Student: The target is the excisionase from Paraburkholderia saeva: MSLNFRPVVWVTVEKAAELTGRSMDSFNHLVRDGRLVEGKHWKWSPDNRRHINLEAYDEWVETSSSKGSTRGRRPSMSAPTANE
The starting antibody Fv is: VH: EVQLQESGPSLVKPSQTLSLTCSVTGDSITYNFWSWIRKFPGNKLEYMGYIHVSGGASYHPSLKSRISITRDTSKNQYYLQLNSVTTEDTATYYCASDGNPVWGAGTTVTVSS VL: DIVLTQSPATLSVTPGDSVSLSCRASQSIINNLHWYQQKSHESPRLLIKYISTLLSGIPSRFSGSGSGTDFTLSINSVETEDFGMYFCQQLSADTSTFGGGTKLEIK

Computed backbone of the complex, before any changes:
Amino acid sequence: MSLNFRPVVWVTVEKAAELTGRSMDSFNHLVRDGRLVEGKHWKWSPDNRRHINLEAYDEWVETSSSKGSTRGRRPSMSAPTANE
Amino acid sequence: EVQLQESGPSLVKPSQTLSLTCSVTGDSITYNFWSWIRKFPGNKLEYMGYIHVSGGASYHPSLKSRISITRDTSKNQYYLQLNSVTTEDTATYYCASDGNPVWGAGTTVTVSS
Amino acid sequence: DIVLTQSPATLSVTPGDSVSLSCRASQSIINNLHWYQQKSHESPRLLIKYISTLLSGIPSRFSGSGSGTDFTLSINSVETEDFGMYFCQQLSADTSTFGGGTKLEIK
Repeated sequence: MSLNFRPVVWVTVEKAAELTGRSMDSFNHLVRDGRLVEGKHWKWSPDNRRHINLEAYDEWVETSSSKGSTRGRRPSMSAPTANE
Repeated sequence: EVQLQESGPSLVKPSQTLSLTCSVTGDSITYNFWSWIRKFPGNKLEYMGYIHVSGGASYHPSLKSRISITRDTSKNQYYLQLNSVTTEDTATYYCASDGNPVWGAGTTVTVSS
Repeated sequence: DIVLTQSPATLSVTPGDSVSLSCRASQSIINNLHWYQQKSHESPRLLIKYISTLLSGIPSRFSGSGSGTDFTLSINSVETEDFGMYFCQQLSADTSTFGGGTKLEIK
């Protein structure tokens, strides 16, 4: 039996964290750093909740470091923790 | 509509702790980052720090030794504490949300003996 | 820390003039540079986010441009309601910095 359902494109940051294993804080830090693009990777919903486009995020994960082919690339996921 | 309102003393003596409250209505503080910013006489703005979704905080390096930003999710409020104030801490203090920001009206705090 | 240097400190103009306000960063910025307006006795108001994206409700006479370390806020045909302070802001995961501001005043 084939299931008829619509793929979810935009999920809340909370659900994105659950599905990807990245914390909510980590997503929001990527946004503050300008690493994720508004309208493409994320947007505000009308009720003022940040949503992530999971497909765009997955594509972003596949990209190379912005510094080109240098050794010792930094992780693209680094973020400060709440308990510094 | 999201609204932010700062409250606290308007006068604090040197060496004391400045404590301010930001009361948030129209949204839950658990879904965003929330900041404290101050404006000095002479119109210079300083970003003091913010509280993360998880409840931890990040601070401006010049303030790390004496600042604390905390929250109470049951009251939908977050707080600024600034220890060991001097006259150089005289400023208008604002709370603000991240993203498409909403700012409080600001509260002026004078540090004077 | 990134230092943002705004120039000029004061810009005196007549309504109808077109102006450009400069913000220079001490380090290269990807896209997390924003512009605020603050009028007397008001809270700061975000005008432009991510260098060039105009917020909803902001008049189209405002625009932003730049890359790397050099950024510009432009106002085409200044109106009387535009006088006040303008600040650039860099916002990052660690913290945020503001420029020193440009005062736009009537000539």

Tutor: Every structure and binding outcome here comes from computation rather than measurement.

Student: Numbering each chain sequentially, the first trial is light-chain N32D, in CDR-L1. The asparagine hydrogen-bonds to the backbone of target R32 and rests against D33. What happens?

Tutor: Predicted affinity decreases sharply, and the complex can no longer be modelled reliably. Aspartate probably suffers twice: it cannot donate a hydrogen bond as the amide does, and it brings negative charge near target D33.

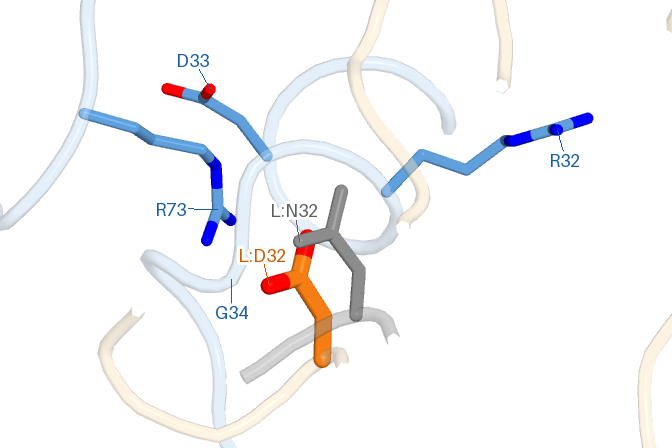
Light-chain N32D near target R32, D33 and G34, with the old side chain gray, the new one orange and target residues blue. Dashes in these pictures mark polar contacts in a single prediction; a bond that most other predictions lack is treated as absent in the text.

Student: What about heavy-chain N32H with light-chain S92T? The asparagine only grazes target W44 and R50, while the serine's backbone hydrogen-bonds to target R32.

Tutor: The pair is predicted to be severely damaging. No dependable binding arrangement emerges, so there are no new contacts to read, and neither swap can be blamed individually.

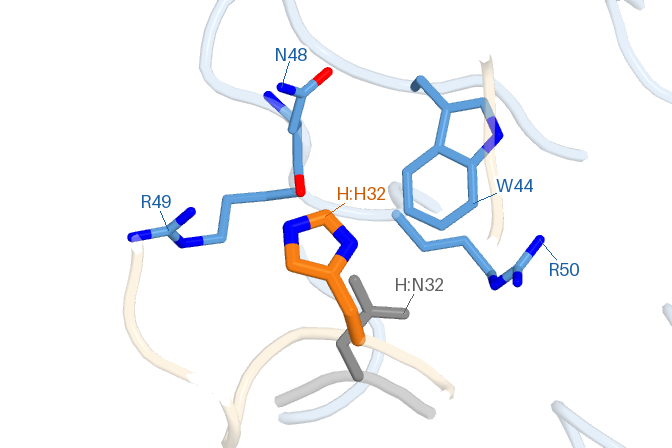
Heavy-chain N32H beside target W44, N48, R49 and R50.

Student: Heavy-chain D98, in CDR-H3, lies against target R32 and forms a salt bridge with it. How does D98T fare?

Tutor: It is predicted to diminish binding greatly, leaving the antibody's placement uncertain. Threonine is neutral, so the likely cost is the lost charge pairing with this arginine-bearing surface.

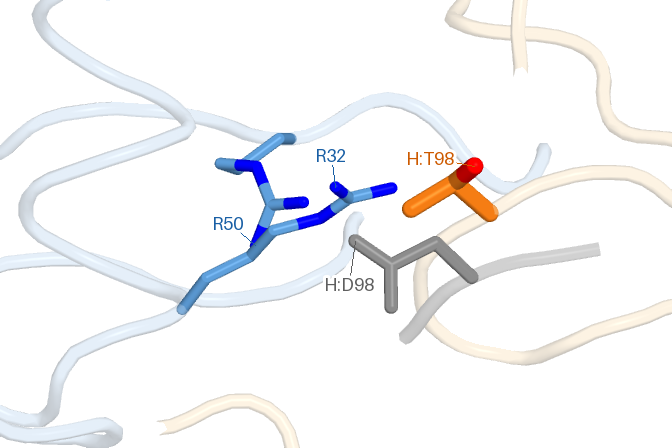
Heavy-chain D98T with target R32 and R50.

Student: Next, heavy-chain F33D comes with light-chain N31R. The phenylalanine sits against target D25, N28, H29 and R32. The asparagine touches target G34 and hydrogen-bonds to its backbone.

Tutor: Predicted affinity increases, making this the current lead. Light-chain R31 keeps the G34 contacts and reaches target V37, while heavy-chain D33 only brushes target N28 and R50. Elsewhere, heavy-chain D98 gains a salt bridge to target R50, and several hydrogen bonds rearrange. Arginine's reach may help, as may an acid near the target's arginines, but the credit cannot be divided.

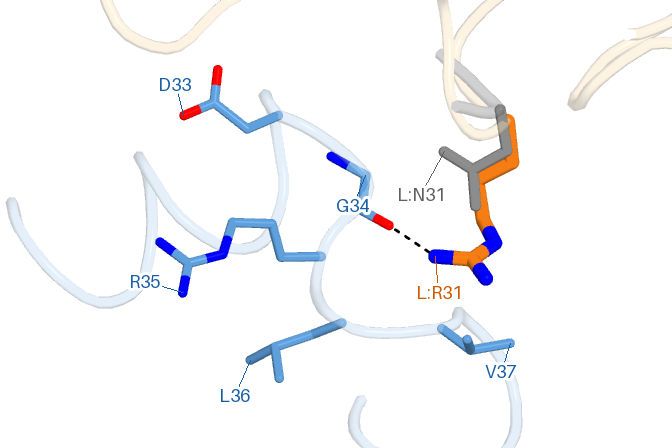
Light-chain N31R alongside target D33, G34, R35 and V37.

Student: On that lead, what do heavy-chain Y50F and light-chain S96D do together? The tyrosine hydrogen-bonds to target N28 and leans on R32, which the serine hardly reaches.

Tutor: They are predicted to diminish binding substantially. Phenylalanine still meets target R32 but has no hydroxyl for N28, and the aspartate forms a salt bridge with R32. The missing hydroxyl or the cost of burying another charge could be responsible. Either way, a new salt bridge is no guarantee.

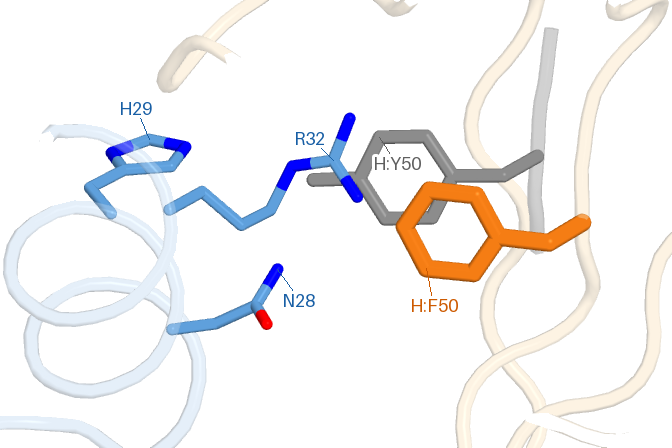
Heavy-chain Y50F near target N28, H29 and R32.

Student: Heavy-chain G99, in CDR-H3, makes only glancing contact with target W44. What about G99M?

Tutor: This swap is predicted to boost binding and joins the current lead. Methionine settles against target R32 and W42, plausibly filling space that glycine leaves empty. Heavy-chain D33 and D98 both form salt bridges with target R32, with D98 giving up R50.

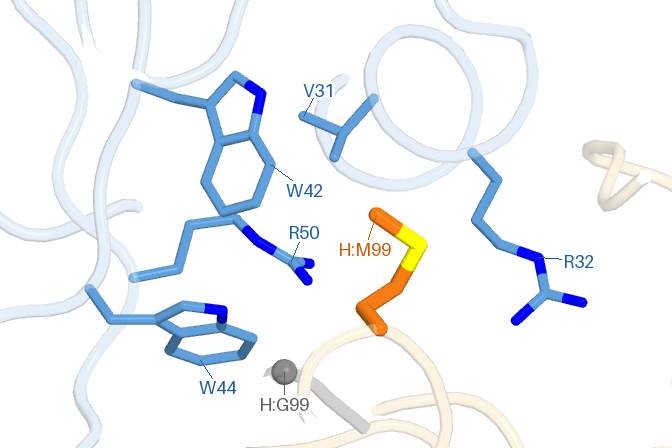
Heavy-chain G99M among target R32, W42, W44 and R50.

Student: Heavy-chain Y31, in CDR-H1, lies against target R49. How does Y31G do?

Tutor: Predicted affinity decreases. Glycine loses the R49 contact and scarcely touches target R50, and light-chain N32 lets go of target D33. The ring probably gives the arginine a broad surface to rest on.

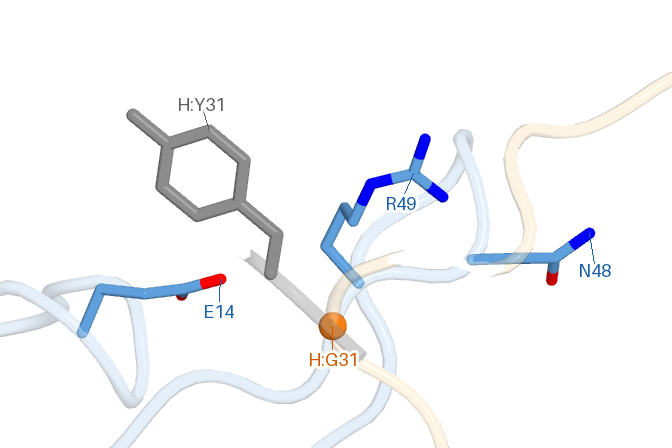
Heavy-chain Y31G with target E14, N48 and R49.

Student: And heavy-chain Y31D, replacing that same ring beside target R49?

Tutor: It is predicted to be damaging too. Aspartate touches R49 and forms a salt bridge with it, yet light-chain N32 again loses target D33. The two variants suggest that tyrosine's bulk matters more here than a complementary charge.

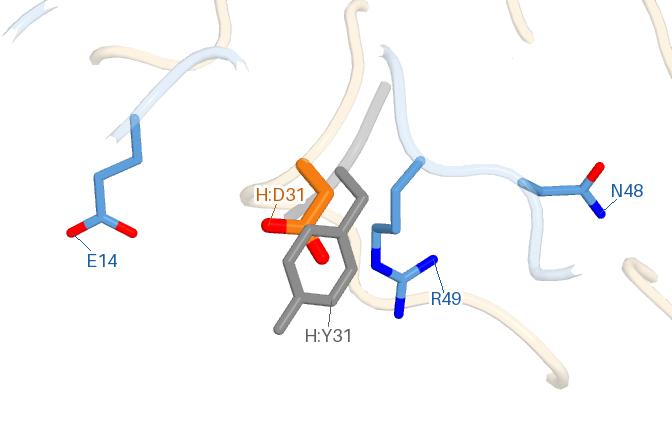
Heavy-chain Y31D with target E14, N48 and R49.

Student: Light-chain L91, in CDR-L3, presses on target R32. What comes of L91M?

Tutor: The swap is predicted to be tolerated, with no clear gain, so the lead keeps leucine. Methionine covers R32 too, although heavy-chain M99 loses target W42 and light-chain N32 loses its hydrogen bond to target D33. Either nonpolar side chain seems to suit the arginine's stem.

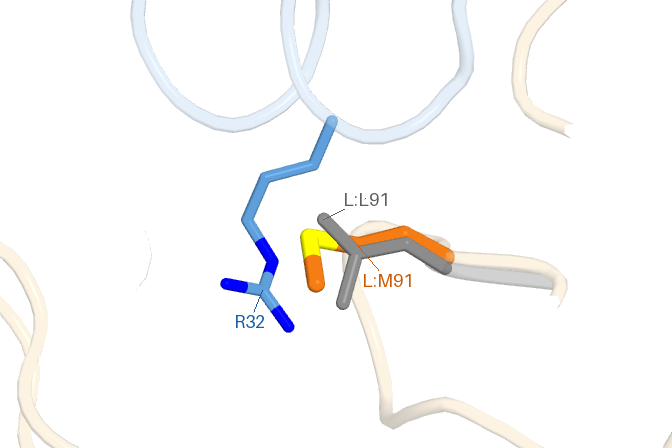
Light-chain L91M beside target R32, with the old binder laid onto the new pose.

Student: What about heavy-chain N100S? In the current lead, that asparagine touches target W44 and hydrogen-bonds to N48.

Tutor: Predicted affinity is essentially unchanged, and asparagine stays. Serine keeps the W44 contact without the N48 bond, while heavy-chain D33 and M99 lose their interactions with target R32. Apparently none of these is essential.

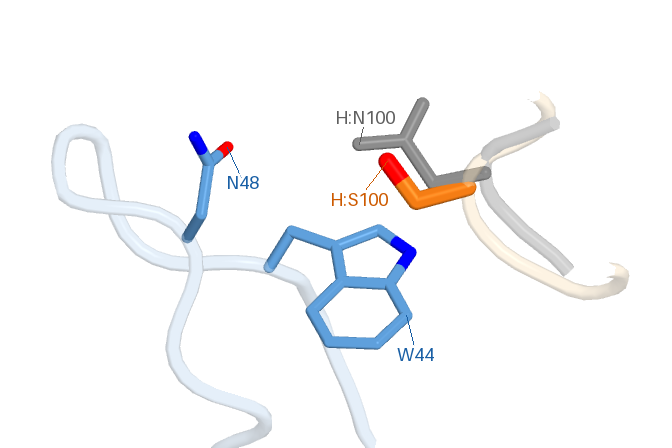
Heavy-chain N100S near target W44 and N48.

Student: Now heavy-chain N32H is tried alone. In the current lead, this CDR-H1 asparagine rests on target W44.

Tutor: It is predicted to be advantageous and is carried forward. Histidine contacts both target W44 and N48, and hydrogen-bonds to the N48 backbone, so a polar ring seems to suit this spot. Heavy-chain D98 moves its salt bridge from target R32 to R50 and touches W44. Heavy-chain D33 also loses R32 and sits near the like charge of target D25. The earlier result with this swap may reflect light-chain S92T or the different surrounding residues.

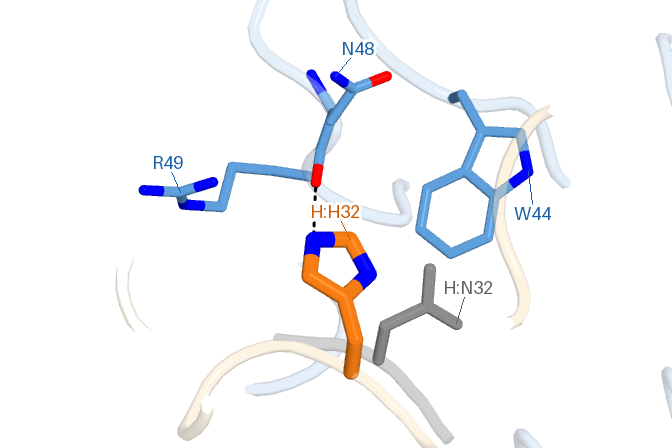
Heavy-chain N32H with target W44, N48 and R49, the old binder laid onto the new pose.

Student: Next are light-chain I30K and N32D. The isoleucine just skims target G34. The asparagine hydrogen-bonds to the backbone of target R32 and D33, and lies against D33 and G34.

Tutor: Together they are predicted to diminish binding. Lysine finds no lasting partner, aspartate only grazes target R32 and D33, and light-chain R31 no longer sits against target G34. Losing the amide is the likely cause, given the first trial, though lysine may contribute.

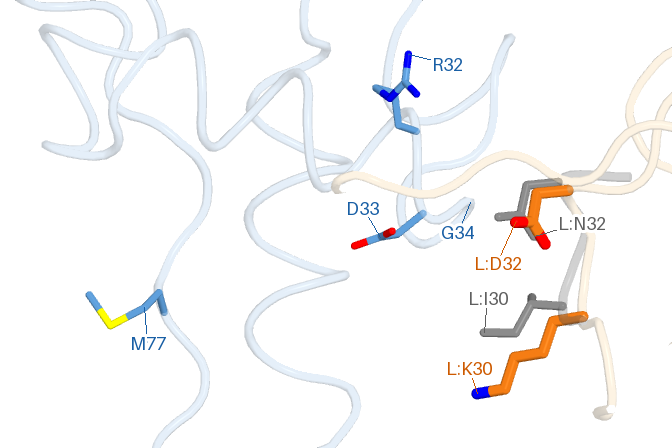
Light-chain N32D and I30K near target R32, D33 and G34.

Student: Heavy-chain M99 now rests on target W44 and N48. What does M99Y give?

Tutor: Predicted affinity holds about level, so methionine remains. Tyrosine touches the same residues, which suggests that this position rewards bulk without demanding one shape.

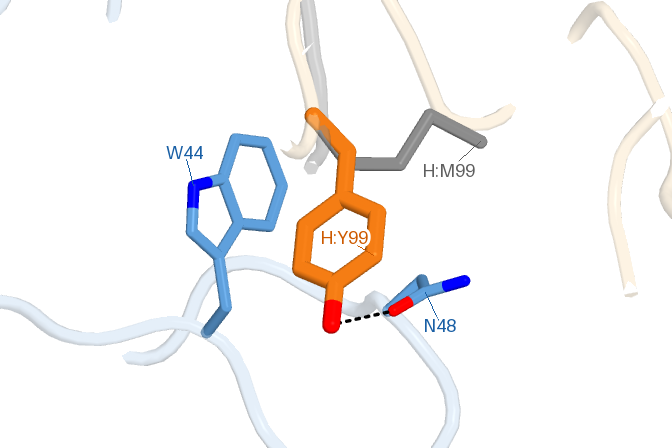
Heavy-chain M99Y beside target W44 and N48.

Student: What about light-chain S92D, where the serine's backbone hydrogen-bonds to target R32?

Tutor: It is predicted to be tolerated but is not kept. The antibody shifts on the target and the aspartate lies near the like charge of target D33, yet the backbone bond survives, which may explain the tolerance.

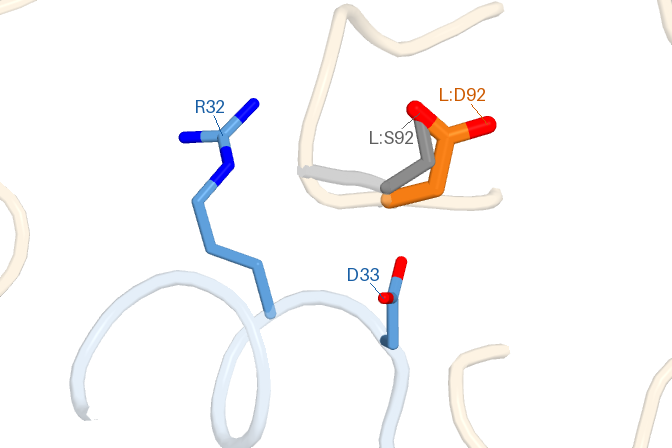
Light-chain S92D with target R32 and D33.

Student: And light-chain S92G, removing the side chain at that same backbone contact?

Tutor: Predicted binding again hardly changes, and serine stays. Glycine preserves the bond to target R32, while light-chain T95 loses its own and heavy-chain Y50 gains one. The main chain appears to do the work here, though threonine, never tried alone, remains an open question.

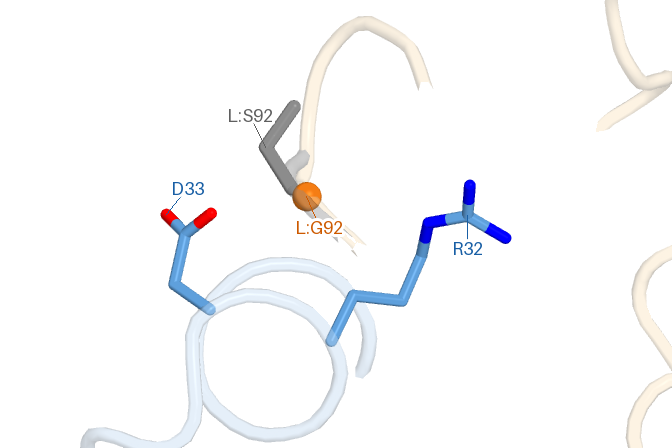
Light-chain S92G with target R32 and D33.

Student: Heavy-chain Y50, in CDR-H2, currently lies against target R32. How does Y50P fare?

Tutor: Predicted affinity decreases. Proline makes no consistent target contact, and the antibody shifts position. Removing the ring probably takes support from R32, and proline may also strain the local backbone.

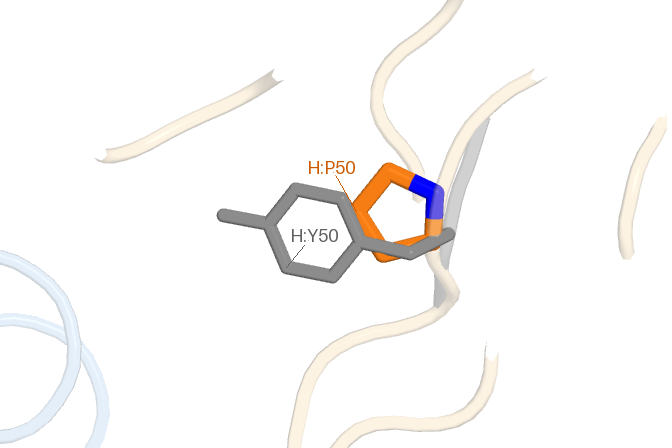
Heavy-chain Y50P, with the old binder laid onto the new pose and no target residue close enough to draw.

Student: Heavy-chain H32 contacts target W44 and N48, and hydrogen-bonds to the N48 backbone. What happens with H32Q?

Tutor: The swap is predicted to be damaging. Glutamine keeps W44 but loses N48, and heavy-chain D98 comes away from target W44 while regaining a salt bridge to R32. Neither asparagine nor glutamine matches histidine here, perhaps because its rigid ring holds a hydrogen-bonding group in place.

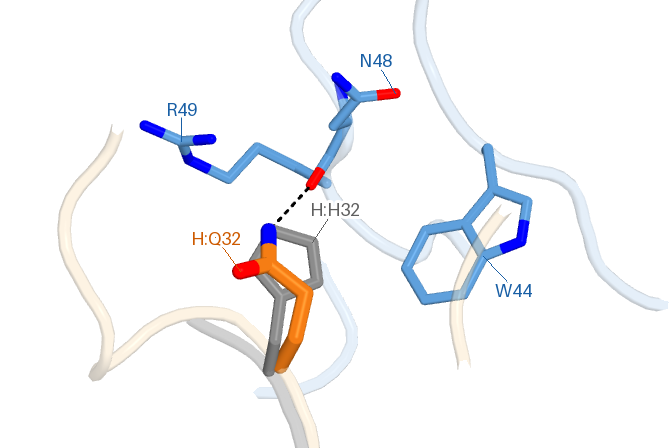
Heavy-chain H32Q near target W44, N48 and R49, with the old binder laid onto the new pose.

Student: Light-chain Y50, in CDR-L2, rests on target E38. What about Y50V?

Tutor: It is predicted to be tolerated, without improving on the lead. Valine has no steady contact with the target, and light-chain N32 loses its hydrogen bond to target D33. This tyrosine seems to contribute little.

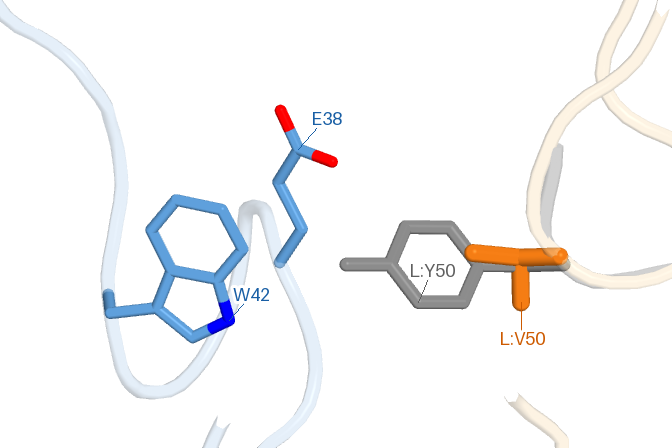
Light-chain Y50V with target E38 and W42.

Student: Which design comes out best overall?

Tutor: The one with heavy-chain N32H, F33D and G99M plus light-chain N31R. Its predicted binding is far better than the start's, and its interface is modelled with confidence. Its sequence is: VH: EVQLQESGPSLVKPSQTLSLTCSVTGDSITYHDWSWIRKFPGNKLEYMGYIHVSGGASYHPSLKSRISITRDTSKNQYYLQLNSVTTEDTATYYCASDMNPVWGAGTTVTVSS VL: DIVLTQSPATLSVTPGDSVSLSCRASQSIIRNLHWYQQKSHESPRLLIKYISTLLSGIPSRFSGSGSGTDFTLSINSVETEDFGMYFCQQLSADTSTFGGGTKLEIK

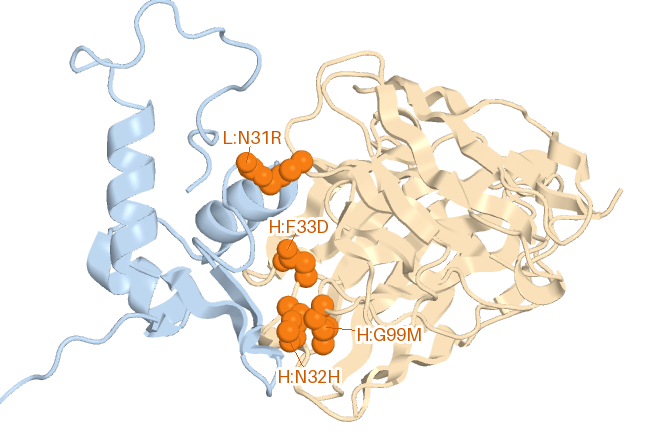
The whole final complex, with the target pale blue, the binder pale orange and side chains that differ from the start as orange spheres.

Student: So what does this target want from a binder?

Tutor: The predictions favor surrounding target R32, with an aromatic ring at heavy-chain 50, a nonpolar side chain at light-chain 91 and backbone hydrogen bonds from CDR-L3. They also favor an amide at light-chain 32 for the backbone of target R32 and D33, and an acid at heavy-chain 98 to pair with target R32 or R50.

Around target W44, N48 and R49, they favor histidine at heavy-chain 32, something bulky at heavy-chain 99 and tyrosine at heavy-chain 31. Light-chain R31 and heavy-chain D33 are supported only as a pair. CDR-H2 also contacts target M24 and D25, though no swap tests those contacts. Light-chain 50 and 92 and heavy-chain 100 allow some freedom.

The predictions argue against an acid at light-chain 32, removing the charge at heavy-chain 98, losing the rings at heavy-chain 31, 32 or 50, and assuming that another salt bridge to a target arginine will repay what it replaces.